Scientist: A phenylalanine on an early helix marks this site on the fatty acyl-CoA reductase of Zophobas morio.
The target: MSNNSQIVNFFKNQTIFLTGGTGLIGKLLVEKLLRTSFDVKKIYILVRAKHGKNCQQRFDHFFNNSCFEKINQENKSKVSFISGDCRKPDLGLKSEDVDILKTETTCIIHAAANVNFR
The starting nanobody: QVQLVESGGGLVQPGGSLRLSCAASGFTFSRKVMSWVRQAPGEGFEWVSSINTNGGTLDGDSAKGRFTTSRDDAKNTLYLQMSNLQPEDTGVYYCATTLFFIGEPIPDSWGQGTQVTVSS

Modelled complex:
Amino acid sequence: MSNNSQIVNFFKNQTIFLTGGTGLIGKLLVEKLLRTSFDVKKIYILVRAKHGKNCQQRFDHFFNNSCFEKINQENKSKVSFISGDCRKPDLGLKSEDVDILKTETTCIIHAAANVNFR
Amino acid sequence: QVQLVESGGGLVQPGGSLRLSCAASGFTFSRKVMSWVRQAPGEGFEWVSSINTNGGTLDGDSAKGRFTTSRDDAKNTLYLQMSNLQPEDTGVYYCATTLFFIGEPIPDSWGQGTQVTVSS
Repeated sequence: MSNNSQIVNFFKNQTIFLTGGTGLIGKLLVEKLLRTSFDVKKIYILVRAKHGKNCQQRFDHFFNNSCFEKINQENKSKVSFISGDCRKPDLGLKSEDVDILKTETTCIIHAAANVNFR
Repeated sequence: QVQLVESGGGLVQPGGSLRLSCAASGFTFSRKVMSWVRQAPGEGFEWVSSINTNGGTLDGDSAKGRFTTSRDDAKNTLYLQMSNLQPEDTGVYYCATTLFFIGEPIPDSWGQGTQVTVSS
């Protein structure tokens, strides 16, 4: 069992860039970060560019899972989506999104959809 | 381009100490959370510890009480001070810009590694 006060202090005011965030483990991590009083500043979630969805559709689709039922709208608003592909060397990012990774993000979390966690 | 170069590994006896270093370039080191990850021969990757931009640390079970993670932002260098080393600590130690990872690593998010061998 993790010590919540250590984790809360560690993530306070951090801007997170998350790959694999749409998978099961990624959504559970996002729920944990948003439900607790982590006071994270922002979470950018990498999503595949081929879906062709607008921002609201991506937001609604991502949060359409019962694991988020305890998360209020204020905390959900900390989440933004960046189009890309974690299988590509450059993540397939547009130049403005590369700037987000370089200048805004302080914490990079990779959570692939692989359930063989060790 | 991000470059991470680990050093300071070697052969030590059980109970010994080592200090690992990671020289970083190609990004603003002081603005990034940094991590140590290790891989024993034939095993998966194990998160060792992380240090945030204010120097606060989060340690994995294997590091707690024995390893100390620190950073020198003026030198763009991450450190891992290991003490009371045991054979179970044998492996390749990697410096990473990724706090936590599951599955395959992202290219260029970590260095080439430095070998630590603890053998009597």
How do they meet?

Colleague: The nanobody's CDR2 gathers around that ring, target F10, while CDR3 pairs with the target strand from C107 to H110. CDR1 hydrogen-bonds to a helix end around target L101. All structures and binding outcomes here are computed, not measured. Numbering is sequential along each chain, and edits are always the binder's.

Scientist: Do G56K and T98D reduce binding?

Colleague: No, predicted binding holds, so the start remains the best design so far. In CDR3, D98 keeps threonine's packing on target I108 and H110 and adds a hydrogen bond to H110, without evident benefit. In CDR2, K56 only grazes target F10, as glycine does.

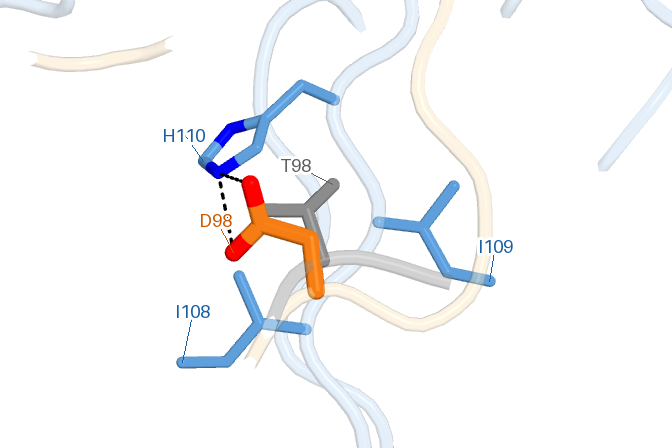
T98D beside target I108, I109 and H110, with the old side chain gray, the new one orange and the target's residues blue. Each close-up shows one of several predicted models, with close polar atoms joined by dashes; the description keeps to bonds found in a majority of the models.

Scientist: What's the effect of N52G and T98P?

Colleague: Negative, as modelled. Glycine gives up N52's packing and backbone-directed hydrogen bond at target F10. P98 bonds to target I108's backbone but leaves H110. The pose shifts, and binder L99 loses target F10, F11 and C107. Either edit could be responsible.

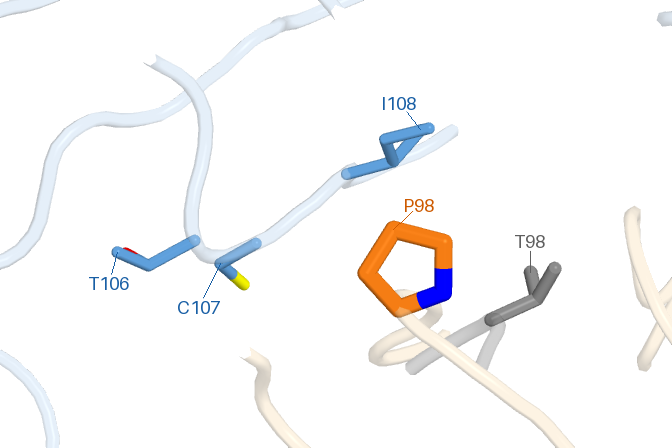
T98P near target T106, C107 and I108, with the old binder laid onto the new pose.

Scientist: Would K32N and G103I disrupt binding?

Colleague: Yes, predicted binding suffers. In CDR1, K32 hydrogen-bonds to the backbone of target L101, K102 and T105, which asparagine is probably too short to reach. I103 in CDR3 hardly touches the target, like the glycine it replaces. The pose moves, and binder F100 loses its hold on the strand.

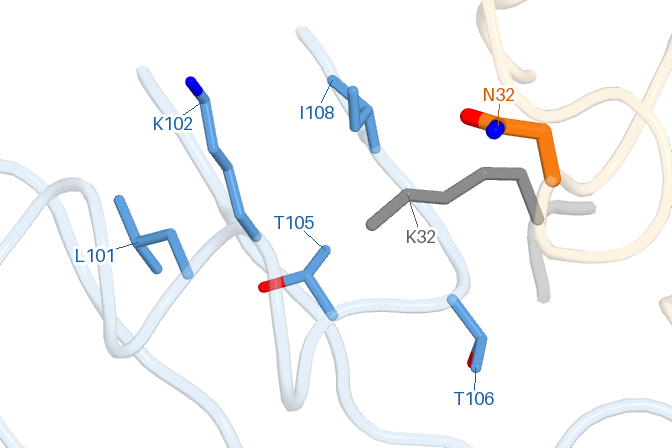
K32N with target L101, K102, T105, T106 and I108.

Scientist: Any binding penalty from G56R and E104Y?

Colleague: None predicted, and no bonus either. R56 packs on target N9, and binder T57 gains a backbone bond to target Q6, but Y104 loses glutamate's backbone bond to target H110. These may cancel, and neither edit is kept.

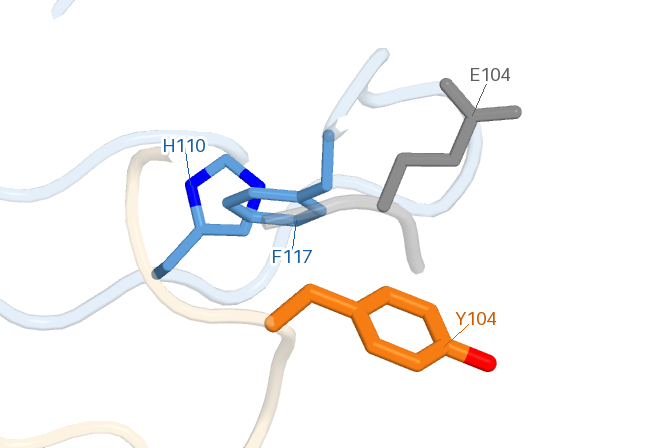
E104Y near target H110 and F117, with the old binder laid onto the new pose.

Scientist: Does the K32H and I102H variant lose affinity?

Colleague: Yes, predicted affinity falls sharply, and no reliable pose emerges. Histidine lacks lysine's reach and is mostly uncharged, so it may miss the helix end. I102 normally pairs with target H110's backbone, but the two edits can't be separated.

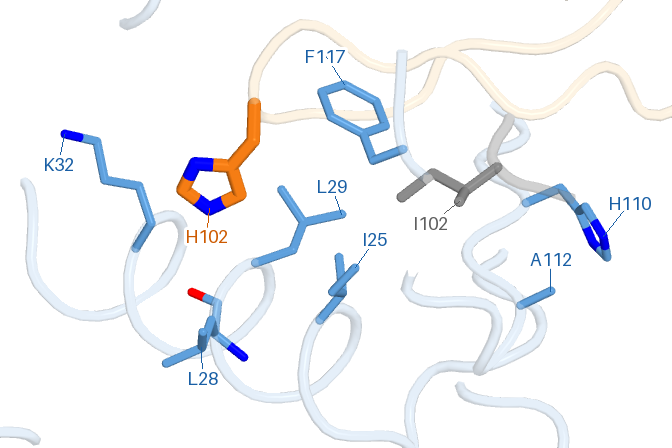
I102H on the earlier design's pose, with target I25, L28, L29, K32, H110, A112 and F117.

Scientist: Do L99R and I106V reduce binding?

Colleague: Yes, severely in the prediction, leaving the placement uncertain. Binder L99 nestles among target F10, F11, C107 and I109, a greasy pocket where a charge is probably costly. Valine also shortens the side chain resting on target H110.

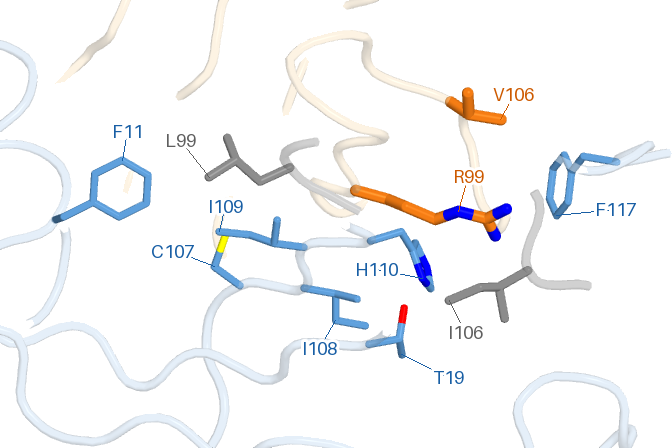
L99R and I106V with target F11, T19, C107, I108, I109, H110 and F117.

Scientist: And the effect of T98S with F100W?

Colleague: Neutral, by prediction, so the start stays. S98 keeps target I108 but loses H110. W100 makes no lasting contact, whereas phenylalanine packs on target I109 and F117 and pairs with H110. Binder T57 again bonds to target Q6. That ring at 100 seems dispensable.

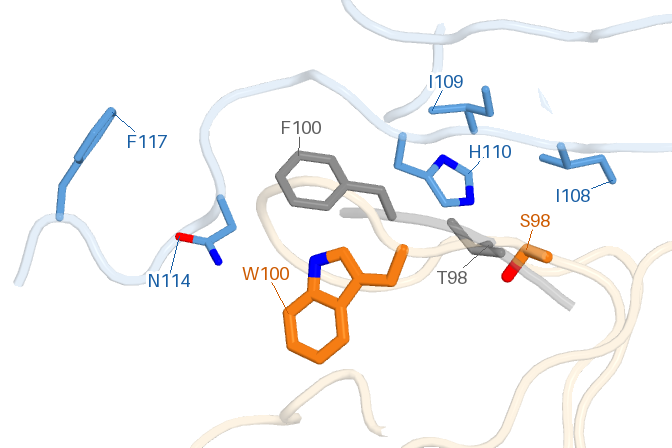
F100W and T98S with target I108, I109, H110, N114 and F117.

Scientist: Would K32R and L99R disrupt binding?

Colleague: Yes, modelled binding weakens. R99 abandons the pocket and merely brushes target I108 and H110, while R32 finds no stable partner. The pose shifts, with binder F100 moving onto target F10 and binder V33 losing its backbone pairing. Both rounds with R99 fare poorly, which suggests the pocket rejects charge.

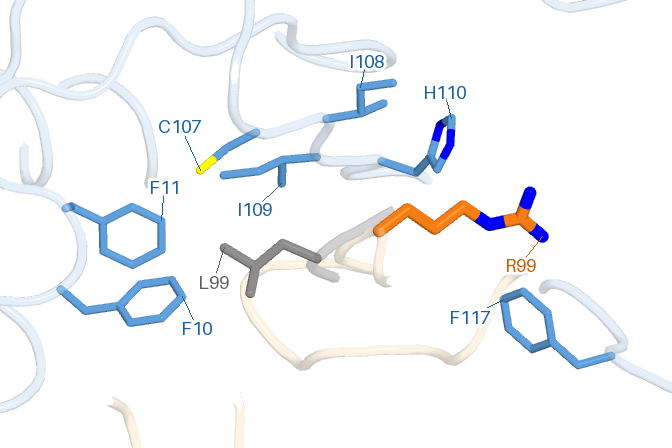
L99R with target F10, F11, C107, I108, I109, H110 and F117.

Scientist: Any penalty from N52W and F100L?

Colleague: Yes, a heavy predicted penalty, with no trustworthy pose. Tryptophan may be too bulky for the spot where N52 bonds to target F10's backbone. Leucine removes the ring lying on target I109 and F117, though the last edit at 100 suggests some tolerance there.

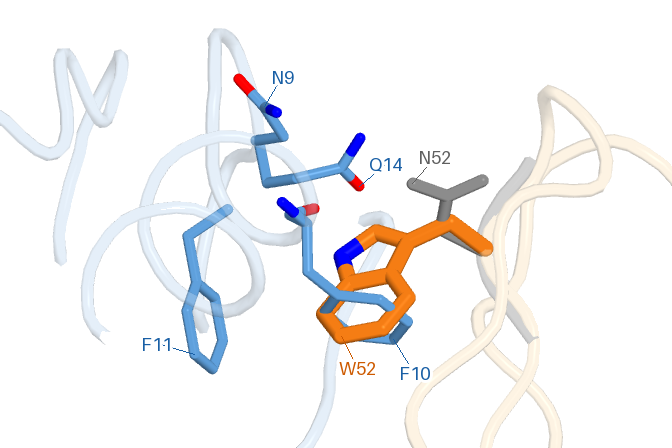
N52W on the earlier design's pose, with target N9, F10, F11 and Q14.

Scientist: Does the N52V and T97R variant lose affinity?

Colleague: Yes, a great deal of predicted affinity, and the pose is unresolved. Valine has no side-chain donor for target F10's backbone. T97, at the base of CDR3, scarcely meets target I108, but a long arginine there could disturb the loop.

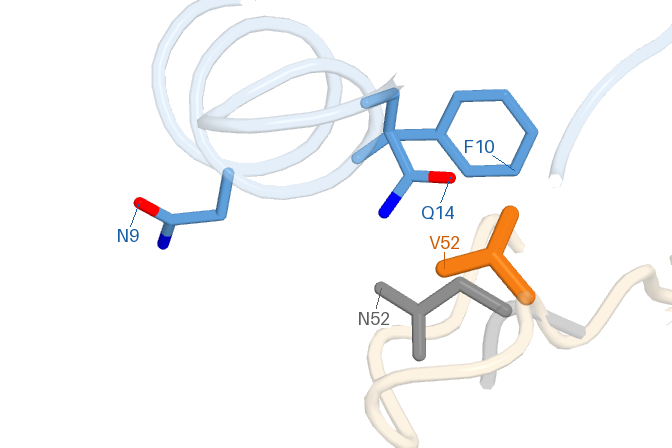
N52V with target N9, F10 and Q14.

Scientist: Do K32S and S50W reduce binding?

Colleague: Yes, drastically as computed, with no dependable pose. Serine is probably too short to replace lysine's bonds at the helix end. In CDR2, little S50 packs on target F10, where tryptophan may not fit.

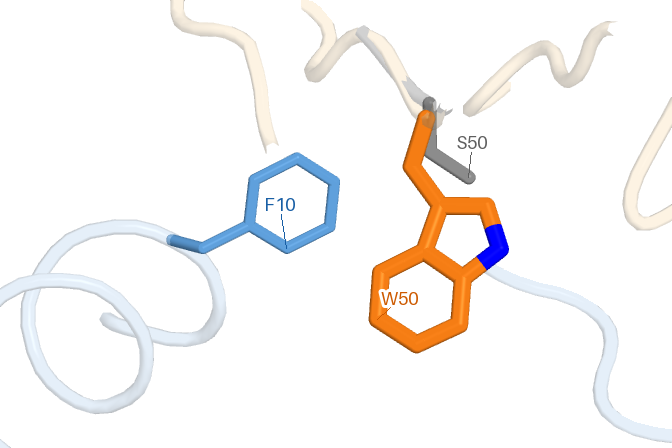
S50W on the earlier design's pose, with target F10.

Scientist: What's the effect of K32R and T98L?

Colleague: Positive, the prediction says, and this becomes the best design so far. Of lysine's bonds, R32 keeps the one to target L101's backbone, and it adds packing on target I108. L98 also packs on I108 while leaving H110, and binder T57 bonds to target Q6. Covering that hydrophobic isoleucine plausibly helps, though neither edit is isolated. R32's earlier setback now looks more like R99's doing.

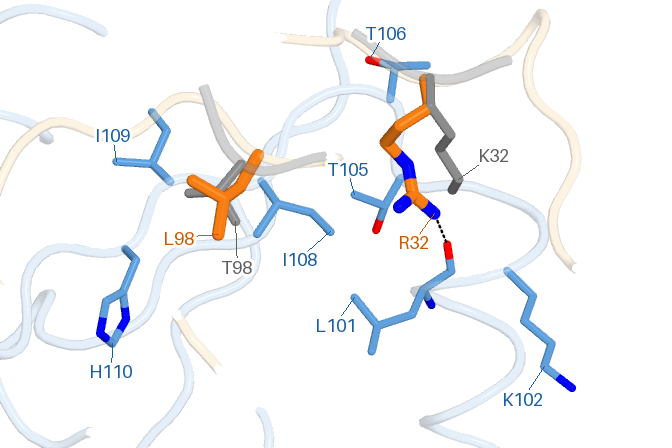
K32R and T98L with target L101, K102, T105, T106, I108, I109 and H110.

Scientist: Would L58M and I106E disrupt binding?

Colleague: Yes, predicted binding drops, so both are discarded. In CDR2, M58 keeps target I7 and F10 and trades Q6 for F11. E106 loses isoleucine's packing on target H110 and only skims C86 and L91, nonpolar neighbours that probably suit a charge poorly. Binder R32 also loses its bond to target L101.

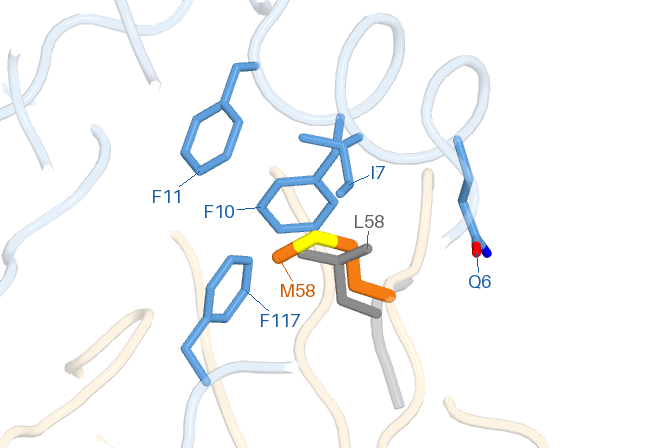
L58M with target Q6, I7, F10, F11 and F117.

Scientist: Any penalty from G56V and F100L?

Colleague: None; it's a predicted bonus, and both carry forward. V56 packs on target N9 and F10, where glycine offers almost nothing. F100 has no steady contact in the design being edited, whereas L100 packs on target L29 and I109 and restores backbone pairing with H110. Both add nonpolar contact, which may explain the gain and points to N52W as the earlier problem.

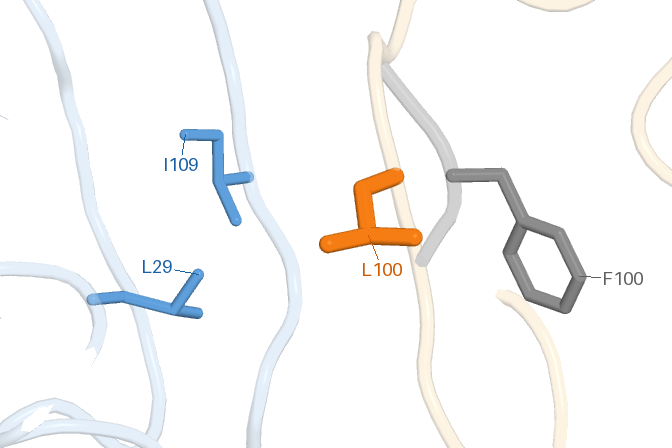
F100L with target L29 and I109.

Scientist: Does the T57R and L99M variant lose affinity?

Colleague: No, it gains predicted affinity and becomes the best design so far. M99 fills leucine's pocket, keeps the backbone bond to target I108 and adds one to H110, perhaps because methionine is more flexible. Binder F101 takes over L100's pairing with target H110. R57 in CDR2 bonds to target Q6, which T57 by now only grazes, but it uses its backbone, so the charge's role is unclear.

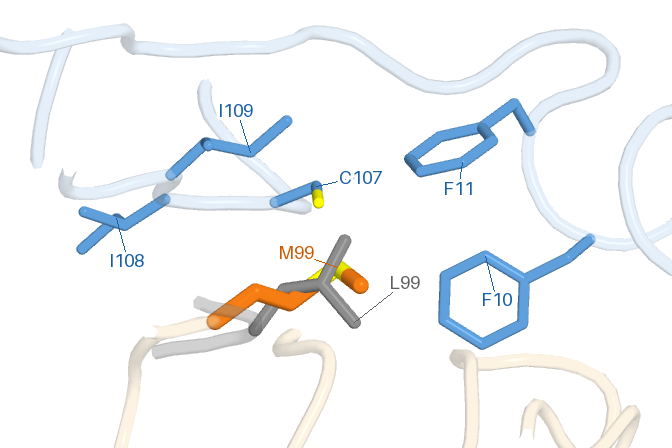
L99M with target F10, F11, C107, I108 and I109.

Scientist: Do I51F and N52S reduce binding?

Colleague: Yes, they reduce it in the prediction. Position 51 in CDR2 hardly meets target F10 either way. S52 still packs on F10 but loses the bond to its backbone, and binder T53 leaves target T106. New bonds from binder N54 to target N9 and K12 apparently don't compensate.

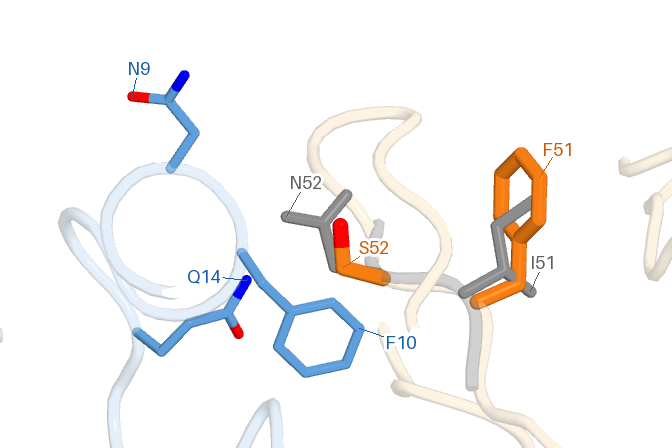
N52S and I51F with target N9, F10 and Q14.

Scientist: What's the effect of M99L and I102F?

Colleague: Negative, as predicted. L99 keeps the pocket but loses the backbone bond to target H110. F102 bonds there instead, and trades target A112 for I25. Binder F101 loses target A111, and binder I106 loses target L91, so the larger ring may be displacing the loop.

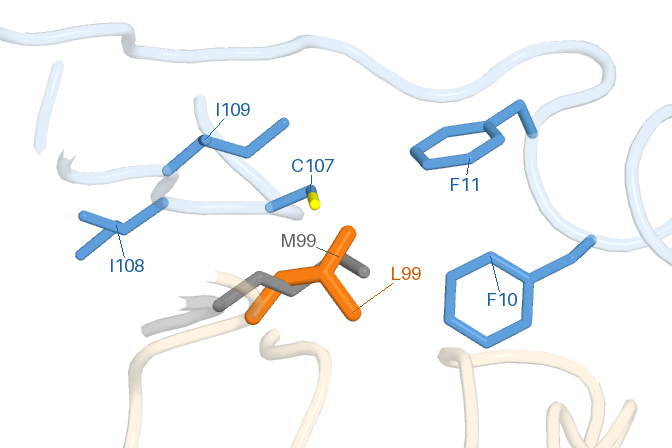
M99L with target F10, F11, C107, I108 and I109.

Scientist: Which design is best overall?

Colleague: The one carrying K32R, G56V, T57R, T98L, L99M and F100L. Its predicted binding is far better than the start's, and its modelled interface is confident.
Its sequence: QVQLVESGGGLVQPGGSLRLSCAASGFTFSRRVMSWVRQAPGEGFEWVSSINTNGVRLDGDSAKGRFTTSRDDAKNTLYLQMSNLQPEDTGVYYCATLMLFIGEPIPDSWGQGTQVTVSS

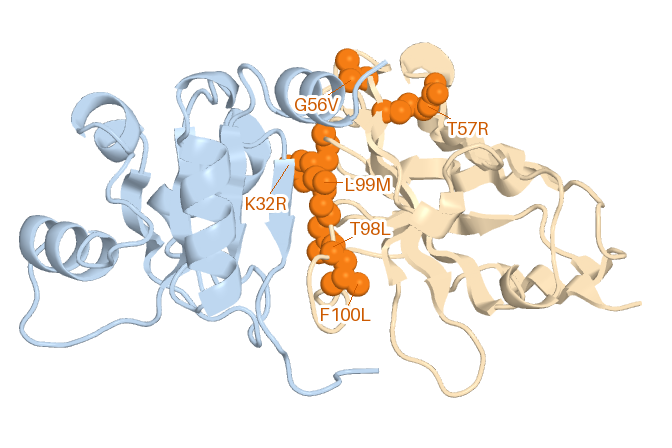
The whole final complex, with the target pale blue, the binder pale orange and side chains that differ from the start as orange spheres.

Scientist: So what does this target want from a binder?

Colleague: The predictions favor a CDR3 paired with the backbone of target I108 and H110, with methionine or leucine at binder 99 in the pocket of target F10, F11, C107 and I109. Leucines at binder 98 and 100 and isoleucines at 102 and 106 complete that nonpolar surface.

Around target F10, they favor binder V33, a small S50, N52 for its hydrogen bond, and nonpolar V56 and L58. Binder 32 seems to need a long, positive side chain reaching target L101's backbone.

Since edits come in pairs, the cautions are inferences: avoid charge at binder 99 or 106, shorter side chains at 32, bulk at 50, and replacing N52.